Side-chain changes in an antibody Fv against a cupin domain protein

The target is a cupin type-2 domain-containing protein from Actinomycetes: MEDQVWQPLVTVEGLPLTGGEGRFRLLETAESGLAYLIHYPAGVASPTHAHDHDSIVYVLSGRIRGTVDGVEAELEPGASILHPRGVDHHVEALTDSMWVEFKSPLPRRPPIA

The starting Fv, numbered sequentially along each chain, is: VH: QVQLVQSGAEVKKPGSSVKVSCKASGGLFNHLQASWVRQAPGQGLEYLGWIYPNSGRTKYNEKFKGRVTITADKSTSTAYMELSSLRSEDTAVYYCARGGSGTGGNSGPLAYWGQGTMVTVSS VL: DVVMTQSPLSLPVTLGQPASISCRSSQSLVQDNGKNYLYWFQQRPGQSPRRLIYKASNRDSGVPDRFSGSGSGTDFTLKISRVEAEDVGVYYCMQGIQSLRTFGQGTKLEIK

The two are predicted to dock like this:
């Protein structure tokens, strides 16, 4: 069980990141979903995308900016947001940032790589 | 699925205010925009603005800035639109509309619409 | 502000014949994901609007396949392959590239 090993993060839902690459660790997997720990260096961003699962973001450190359904928000440590399934969203790290991301239902394919 | 039920028709005098409610049934009230759109008799659709209930952030069409206020009550899953300083040209049907989530065409902007609320402004 | 312009504004059509409605935006509706944020709505007489097409070409659930959307950038088209009596109403395009949405003027479809 090497769920704690960092892996490079270069795509989200098959779309390449901009501004560099991130990294991630698979924290836990359950029948109903999973959780990742995600790290983006400052300036790394995903493009706008949507997926068939919900994602919940909980910020541990840094500051991220993103949109959900066209509404921009900045999130600091302790803040959370839902990315509902089928709804366009993106995330940009304004500073070196780390967050937990919960995904449910369990994705059929790796949502990040 | 999301259903949107609006408050009933209103008759108002010029210079007064009206507040229309829009109650959503569904668990994602906080995380999708609630929008307000009006339609004067025989006219097209006119977008008033939106609220994102999670943060309370709003944005208004400049035409209505200063007269329109959009709010949300997360505990009752209800959005509100208040229009002040009413005049006869504000006579219209006022619709609420919600973004949706899901796959296969239930997601994105203005996916669900309320039944409309007729507001008549007459002296 | 993104201005949406529809043509024609009035569209009399014989039952069973095709219909086509044009929508032009003052700015590109393409997002960084390559998708076009253009939406079509139908409003039958006396009813609330109903979304038909999302992101230029995708039919919403329950929309008949005789409706199709096409176009990109600034020029978009809604087509009805064979008009039926239930298609009478007003059709609106809407841009979704900005959070403050704007609608076209509407196209009134009538059976002649």
């Amino acid at each position: 069980m090497e769920d704690q090993v960092w892996q490079p993060l270069v795509t989200v839902e098959g779309l390449p990141l901009t501004g560099g690459e991130g990294r991630f660790r698979l924290l836990e997997t359950a029948e109903s979903g999973l959780a990742y720990l995600i790290h983006y260096p400052a300036g790394v961003a995903s493009p706008t995308h949507a997926h068939d699962h919900d994602s919940i973001v909980y910020v541990l450190s840094g500051r991220i900016r993103g949109t959900v359904d066209g509404v921009e928000a900045e999130l600091e440590p302790g803040a959370s947001i839902l990315h509902p399934r089928g709804v366009d969203h993106h995330v940009e790290a304004l500073t070196d940032s780390m967050w937990v991301e919960f995904k449910s239902p369990l994705p059929r394919r790796p949502p990040i790589a | 699925q999301v259903q949107l039920v609006q408050s009933g028709a209103e008759v108002k005098k010029p210079g007064s205010s009206v507040k229309v409610s829009c109650k959503a049934s569904g668990g994602l009230f906080n995380h999708l925009q609630a929008s307000w759109v009006r339609q004067a008799p025989g006219q097209g659709l006119e977008y008033l603005g939106w609220i994102y209930p999670n943060s309370g952030r709003t944005k208004y069409n400049e035409k209505f800035k200063g007269r329109v206020t959009i709010t949300a009550d997360k505990s009752t899953s209800t959005a509100y639109m208040e229009l002040s300083s009413l005049r006869s040209e504000d006579t219209a049907v006022y619709y609420c509309a919600r973004g949706g989530s899901g796959t296969g065409g239930n997601s994105g902007p203005l996916a669900y619409w309320g039944q409309g609320t007729m507001v008549t402004v007459s002296s | 502000d993104v201005v949406m312009t529809q043509s024609p504004l009035s569209l009399p059509v014989t039952l069973g014949q095709p219909a086509s409605i044009s929508c032009r935006s003052s700015q590109s509706l393409v997002q960084d994901n390559g998708k076009n944020y253009l939406y079509w709505f139908q409003q039958r007489p006396g009813q609330s609007p109903r979304r038909l097409i999302y992101k230029a070409s995708n039919r919403d659930s329950g929309v008949p396949d005789r409706f199709s959307g096409s176009g990109s950038g600034t020029d978009f088209t809604l087509k009805i392959s064979r008009v039926e009596a239930e298609d009478v109403g007003v059709y609106y395009c809407m841009q979704g590239i900005q959070s403050l949405r704007t609608f076209g003027q509407g196209t009134k479809l009538e059976i002649k």

All structures and binding effects described here are computed predictions that await experimental testing.

The first candidate, heavy-chain L32H/S101L with light-chain Q31E, shows greatly reduced predicted binding. In the parent sequence, heavy-chain L32 rests against target V87, heavy-chain S101 grazes the same loop, and light-chain Q31 lies at the edge of target T48. The candidate has no reliable modelled pose, so loss of the hydrophobic leucine is only one possible cause.

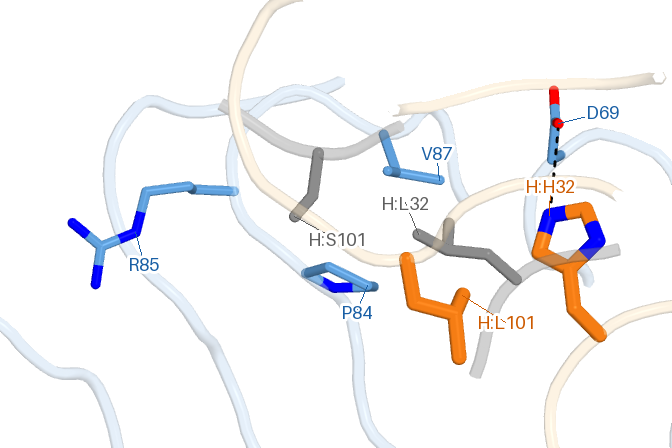
Heavy-chain L32H/S101L near target D69, P84, R85 and V87, with old side chains in gray, new ones in orange and target residues in blue. In every panel, a dashed line is a polar contact in that particular model; the description keeps to bonds found in a majority of the models.

Swap in heavy-chain A34V/T103G with light-chain D32N and the Fv is predicted to bind more weakly. Originally, heavy-chain T103 meets target D52, light-chain D32 touches target P47 and hydrogen-bonds to T48, and heavy-chain A34 has no steady contact. Glycine would remove the threonine's packing, but the new arrangement is too uncertain to confirm this.

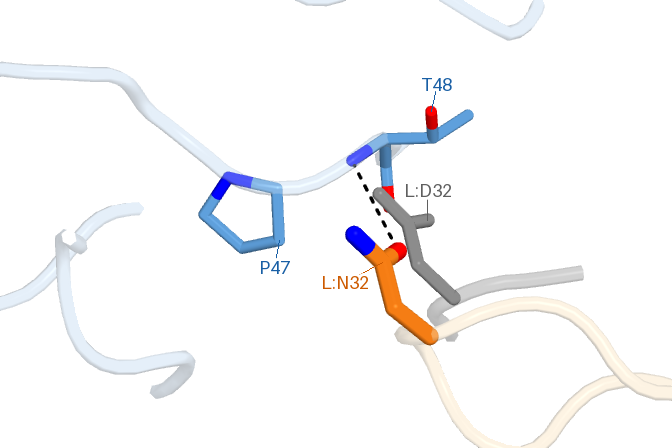
Light-chain D32N beside target P47 and T48.

With heavy-chain H31M and light-chain Q31N/Y37R, affinity is estimated to be far below that of the parent sequence. The changes put at risk the packing of heavy-chain H31 against target L82, and both the packing and hydrogen bonding of light-chain Y37 with target D88. Arginine could in principle pair with that aspartate, but no dependable pose emerges.

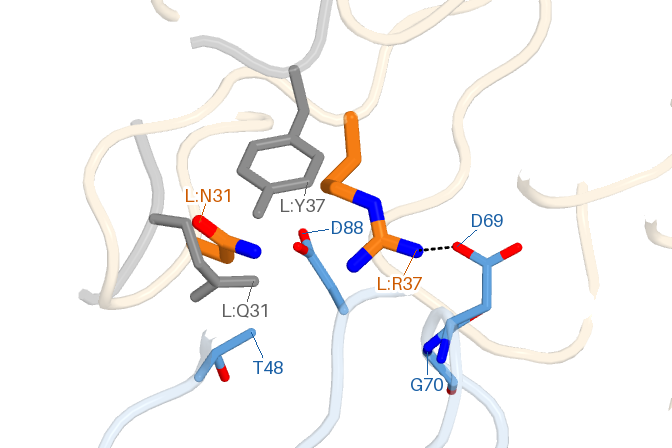
Light-chain Q31N/Y37R with target T48, D69, G70 and D88.

The candidate with heavy-chain H31P/G99Q and light-chain S99A shows much poorer computed binding. Heavy-chain G99 and light-chain S99 originally only brush target D69 and G70, respectively. Proline might distort the first heavy-chain loop where it meets target L82, although the complex is too uncertain to tell.

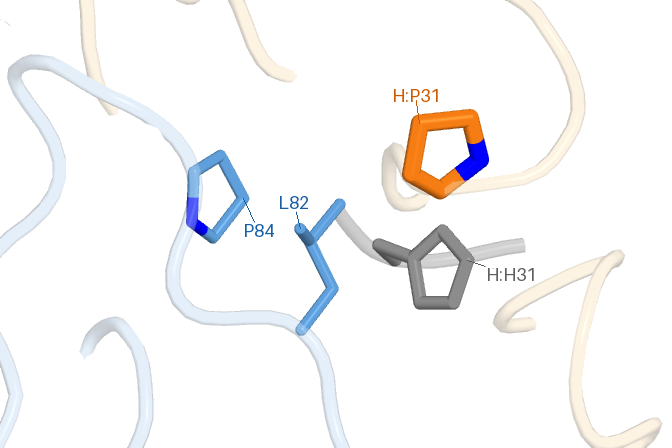
Heavy-chain H31P beside target L82 and P84.

Introduce heavy-chain W50Y/G108N with light-chain K55T and the Fv ends up a far weaker predicted binder, with no settled pose. In the parent sequence, heavy-chain W50 lies against target V71, heavy-chain G108 skims target D69, and light-chain K55 forms a salt bridge with target D88. The smaller ring and the lost positive charge are both plausible costs.

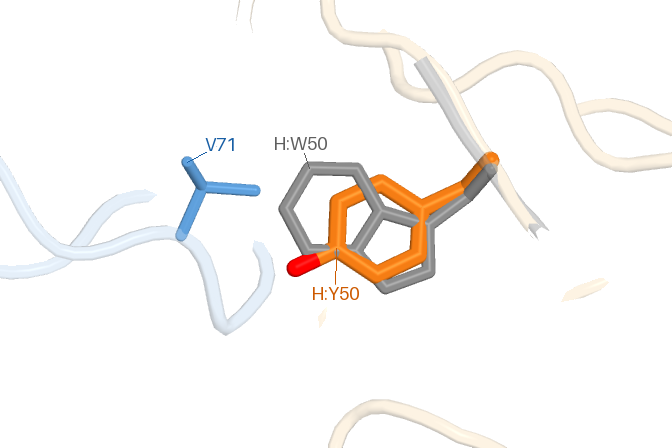
Heavy-chain W50Y near target V71, with the candidate laid onto the pose of the parent sequence.

The affinity of heavy-chain L32H/W50V/G100M is estimated to be much lower than that of the parent sequence. Heavy-chain L32 and W50 provide hydrophobic contact with target V87 and V71, while G100 lightly touches target V87. Poorer packing or crowding by methionine could be responsible, but the candidate cannot be placed reliably.

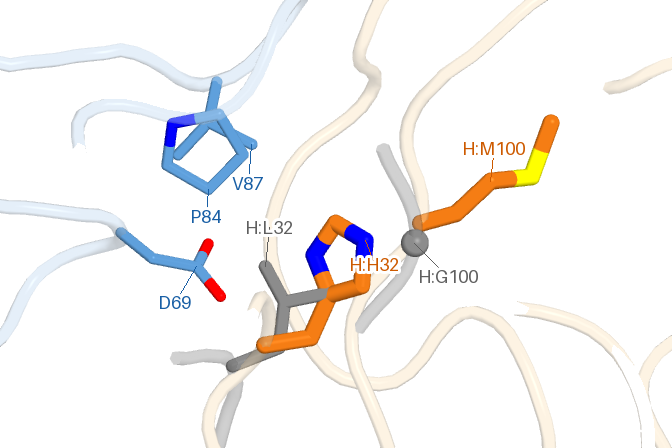
Heavy-chain L32H/G100M near target D69, P84 and V87.

Heavy-chain T103R with light-chain R101K shows sharply reduced predicted binding. The original threonine lies against target D52, and the original light-chain arginine just reaches target D69. A new positive charge near target D52 looks complementary, yet no trustworthy pose results, and the contacts leave the loss unexplained.

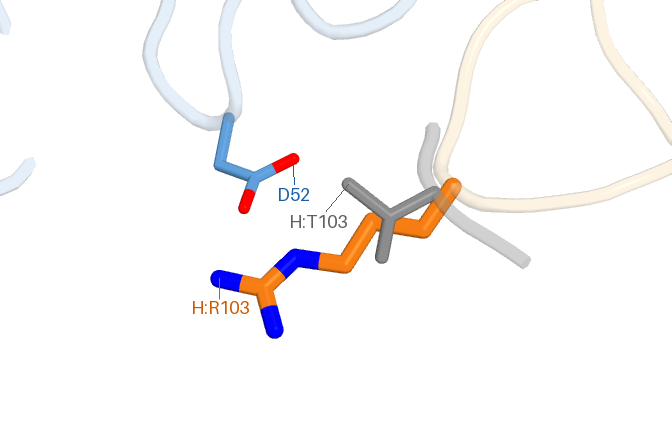
Heavy-chain T103R beside target D52.

Swap in heavy-chain Y52I/G99L and the Fv is expected to bind much like the parent sequence, which is retained. Isoleucine loses the tyrosine's contact with target V71, while leucine adds packing against target D69 and V87. Light-chain R101 gains a salt bridge to target D69 as heavy-chain Q33 stops hydrogen-bonding to it, so gains and losses may roughly cancel.

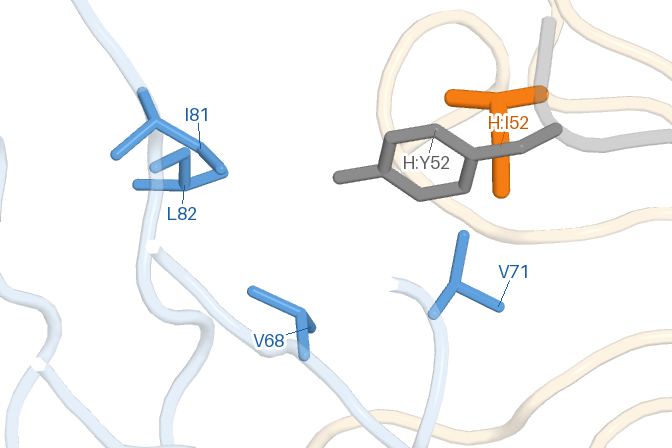
Heavy-chain Y52I among target V68, V71, I81 and L82.

For heavy-chain Y52H alone, estimated affinity is lower than that of the parent sequence. Histidine still meets target V71, and heavy-chain R57 now does too, so the contacts do not explain the decline. A smaller, more polar ring may suit this hydrophobic surface less well.

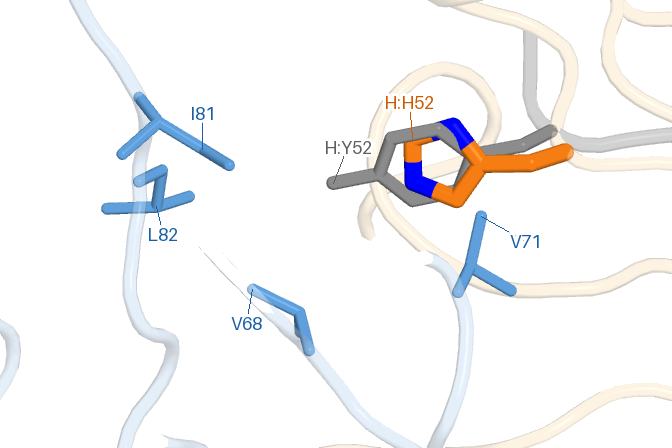
Heavy-chain Y52H among target V68, V71, I81 and L82.

Heavy-chain Q33P/Y52F with light-chain D32N shows improved predicted binding and becomes the parent sequence. Where tyrosine met only target V71, phenylalanine also reaches V68, A73 and I81, a nonpolar patch on the target's strands that plausibly prefers a ring without a hydroxyl. Heavy-chain P33 trades hydrogen bonding with target D69 for packing and keeps contact with target V71. Light-chain N32 stays against target P47 but loses hydrogen bonding to T48 in this model, while light-chain R101 gains a bond to the backbone of target D69. No single change can be credited.

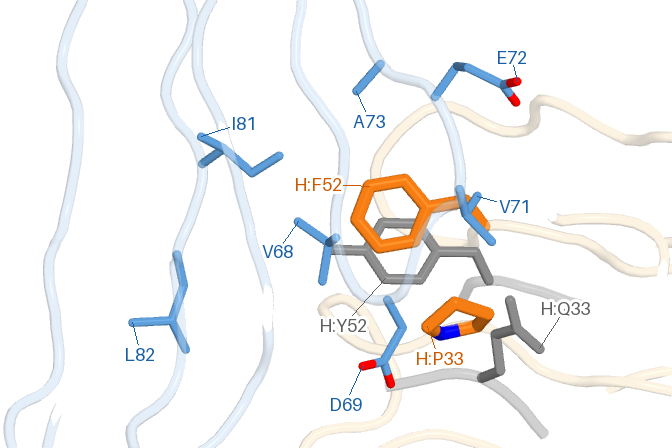
Heavy-chain Q33P/Y52F with target residues including V68, D69, V71, A73 and I81.

Add heavy-chain A34V/P109R and the Fv ends up a stronger predicted binder, so both changes are carried forward. Proline scarcely reached target D69, whereas arginine lies against it, hydrogen-bonds to it through the backbone, and forms salt bridges with target D69 and D88. Heavy-chain position 34 has no steady contact before or after, and heavy-chain L28 loses touch with target P84. Charge pairing is the likeliest source of the gain, although the arginine is not tested alone.

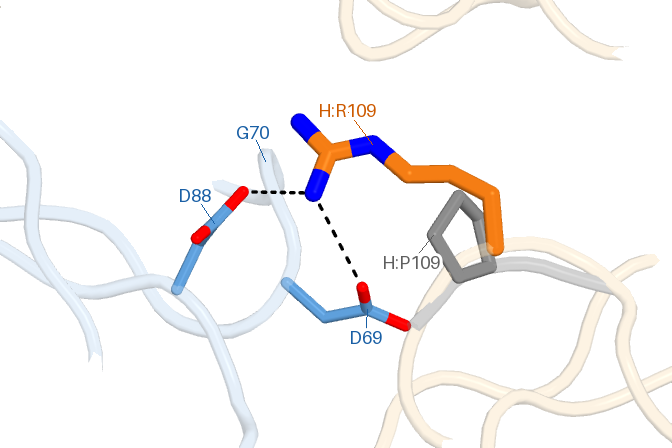
Heavy-chain P109R with target D69, G70 and D88.

The affinity of light-chain N33Y/S99T/R101H is estimated to fall below that of the updated parent sequence. Tyrosine reaches target L15 and P47 but gives up the asparagine's hydrogen bond to the backbone of target T48. Threonine meets target G70 where serine met V71, and histidine loses the arginine's bond to the backbone of target D69. The pose shifts and heavy-chain F52 leaves target A73 and I81; new hydrogen bonds elsewhere apparently do not compensate.

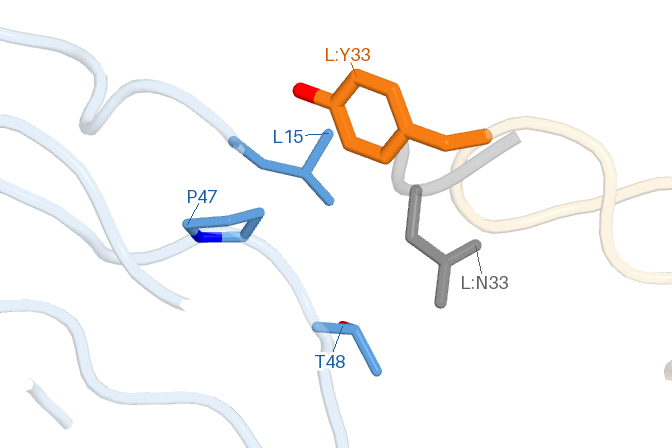
Light-chain N33Y near target L15, P47 and T48.

Heavy-chain L32I with light-chain N33G/Y37R shows greatly reduced modelled binding. Isoleucine only grazes target V87, glycine loses contact with target T48, and heavy-chain F52 slips from target A73. Light-chain R37 forms a salt bridge with target D88 in place of the tyrosine's packing and hydrogen bond, which suggests that charge pairing cannot make up for the combined loss of fit.

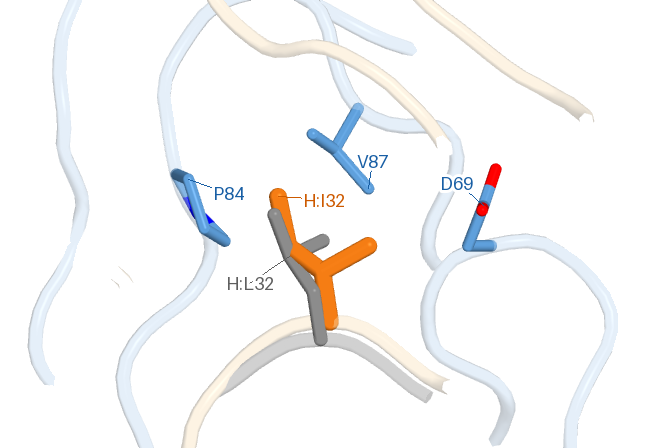
Heavy-chain L32I near target D69, P84 and V87.

Swap in heavy-chain S55T and the Fv is predicted to bind more strongly, so the change is kept. Serine has no steady contact, while threonine lightly touches target A73 and E74. The gain belongs to this change alone, but such marginal contact hardly explains it; the added methyl group may help steady the loop.

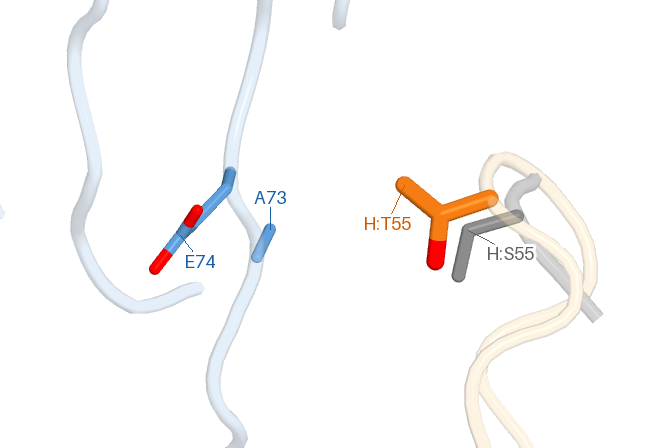
Heavy-chain S55T beside target A73 and E74.

The best design overall carries heavy-chain Q33P/A34V/Y52F/S55T/P109R and light-chain D32N, and is predicted to bind far better than the starting Fv. Its sequence is: VH: QVQLVQSGAEVKKPGSSVKVSCKASGGLFNHLPVSWVRQAPGQGLEYLGWIFPNTGRTKYNEKFKGRVTITADKSTSTAYMELSSLRSEDTAVYYCARGGSGTGGNSGRLAYWGQGTMVTVSS VL: DVVMTQSPLSLPVTLGQPASISCRSSQSLVQNNGKNYLYWFQQRPGQSPRRLIYKASNRDSGVPDRFSGSGSGTDFTLKISRVEAEDVGVYYCMQGIQSLRTFGQGTKLEIK

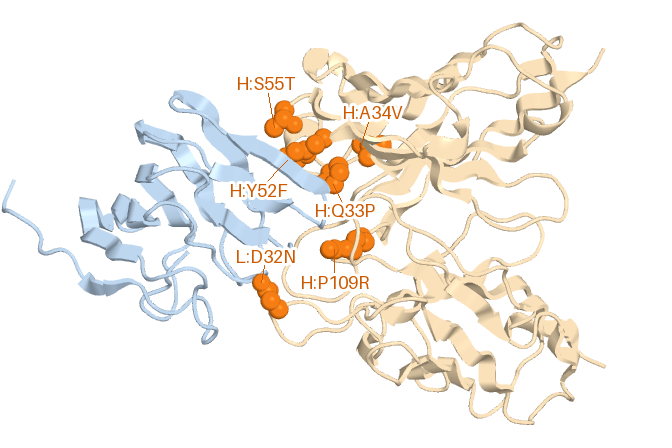
The whole final complex, with the target in pale blue, the binder in pale orange and side chains that differ from the start as orange spheres.

The predictions favor a binder that covers the strand surface around target V71 with nonpolar rings, here heavy-chain P33, W50 and F52, with T55 at the margin. They also favor positive charge at the target's acidic residues: heavy-chain R109 pairs with target D69 and D88, light-chain K55 with target D88, and heavy-chain K59 with target E72. Around these, heavy-chain H31, L32 and T103 rest against target L82, V87 and D52, respectively. Hydrogen bonds link light-chain Y37 to target D88, and tie heavy-chain G102 and S107 and light-chain N32, N33 and R101 to the backbone of the target's loops.

Histidine at heavy-chain position 52 is disfavored on its own. Replacing heavy-chain H31, L32, W50 or T103, or light-chain Q31, N33, Y37, K55 or R101, also accompanies weaker predicted binding, though always alongside other changes. Proximity to an aspartate is not enough to justify an arginine, since candidates with one at heavy-chain 103 or light-chain 37 fare poorly. The predictions favor adding charge where little contact exists, while preserving close hydrophobic packing.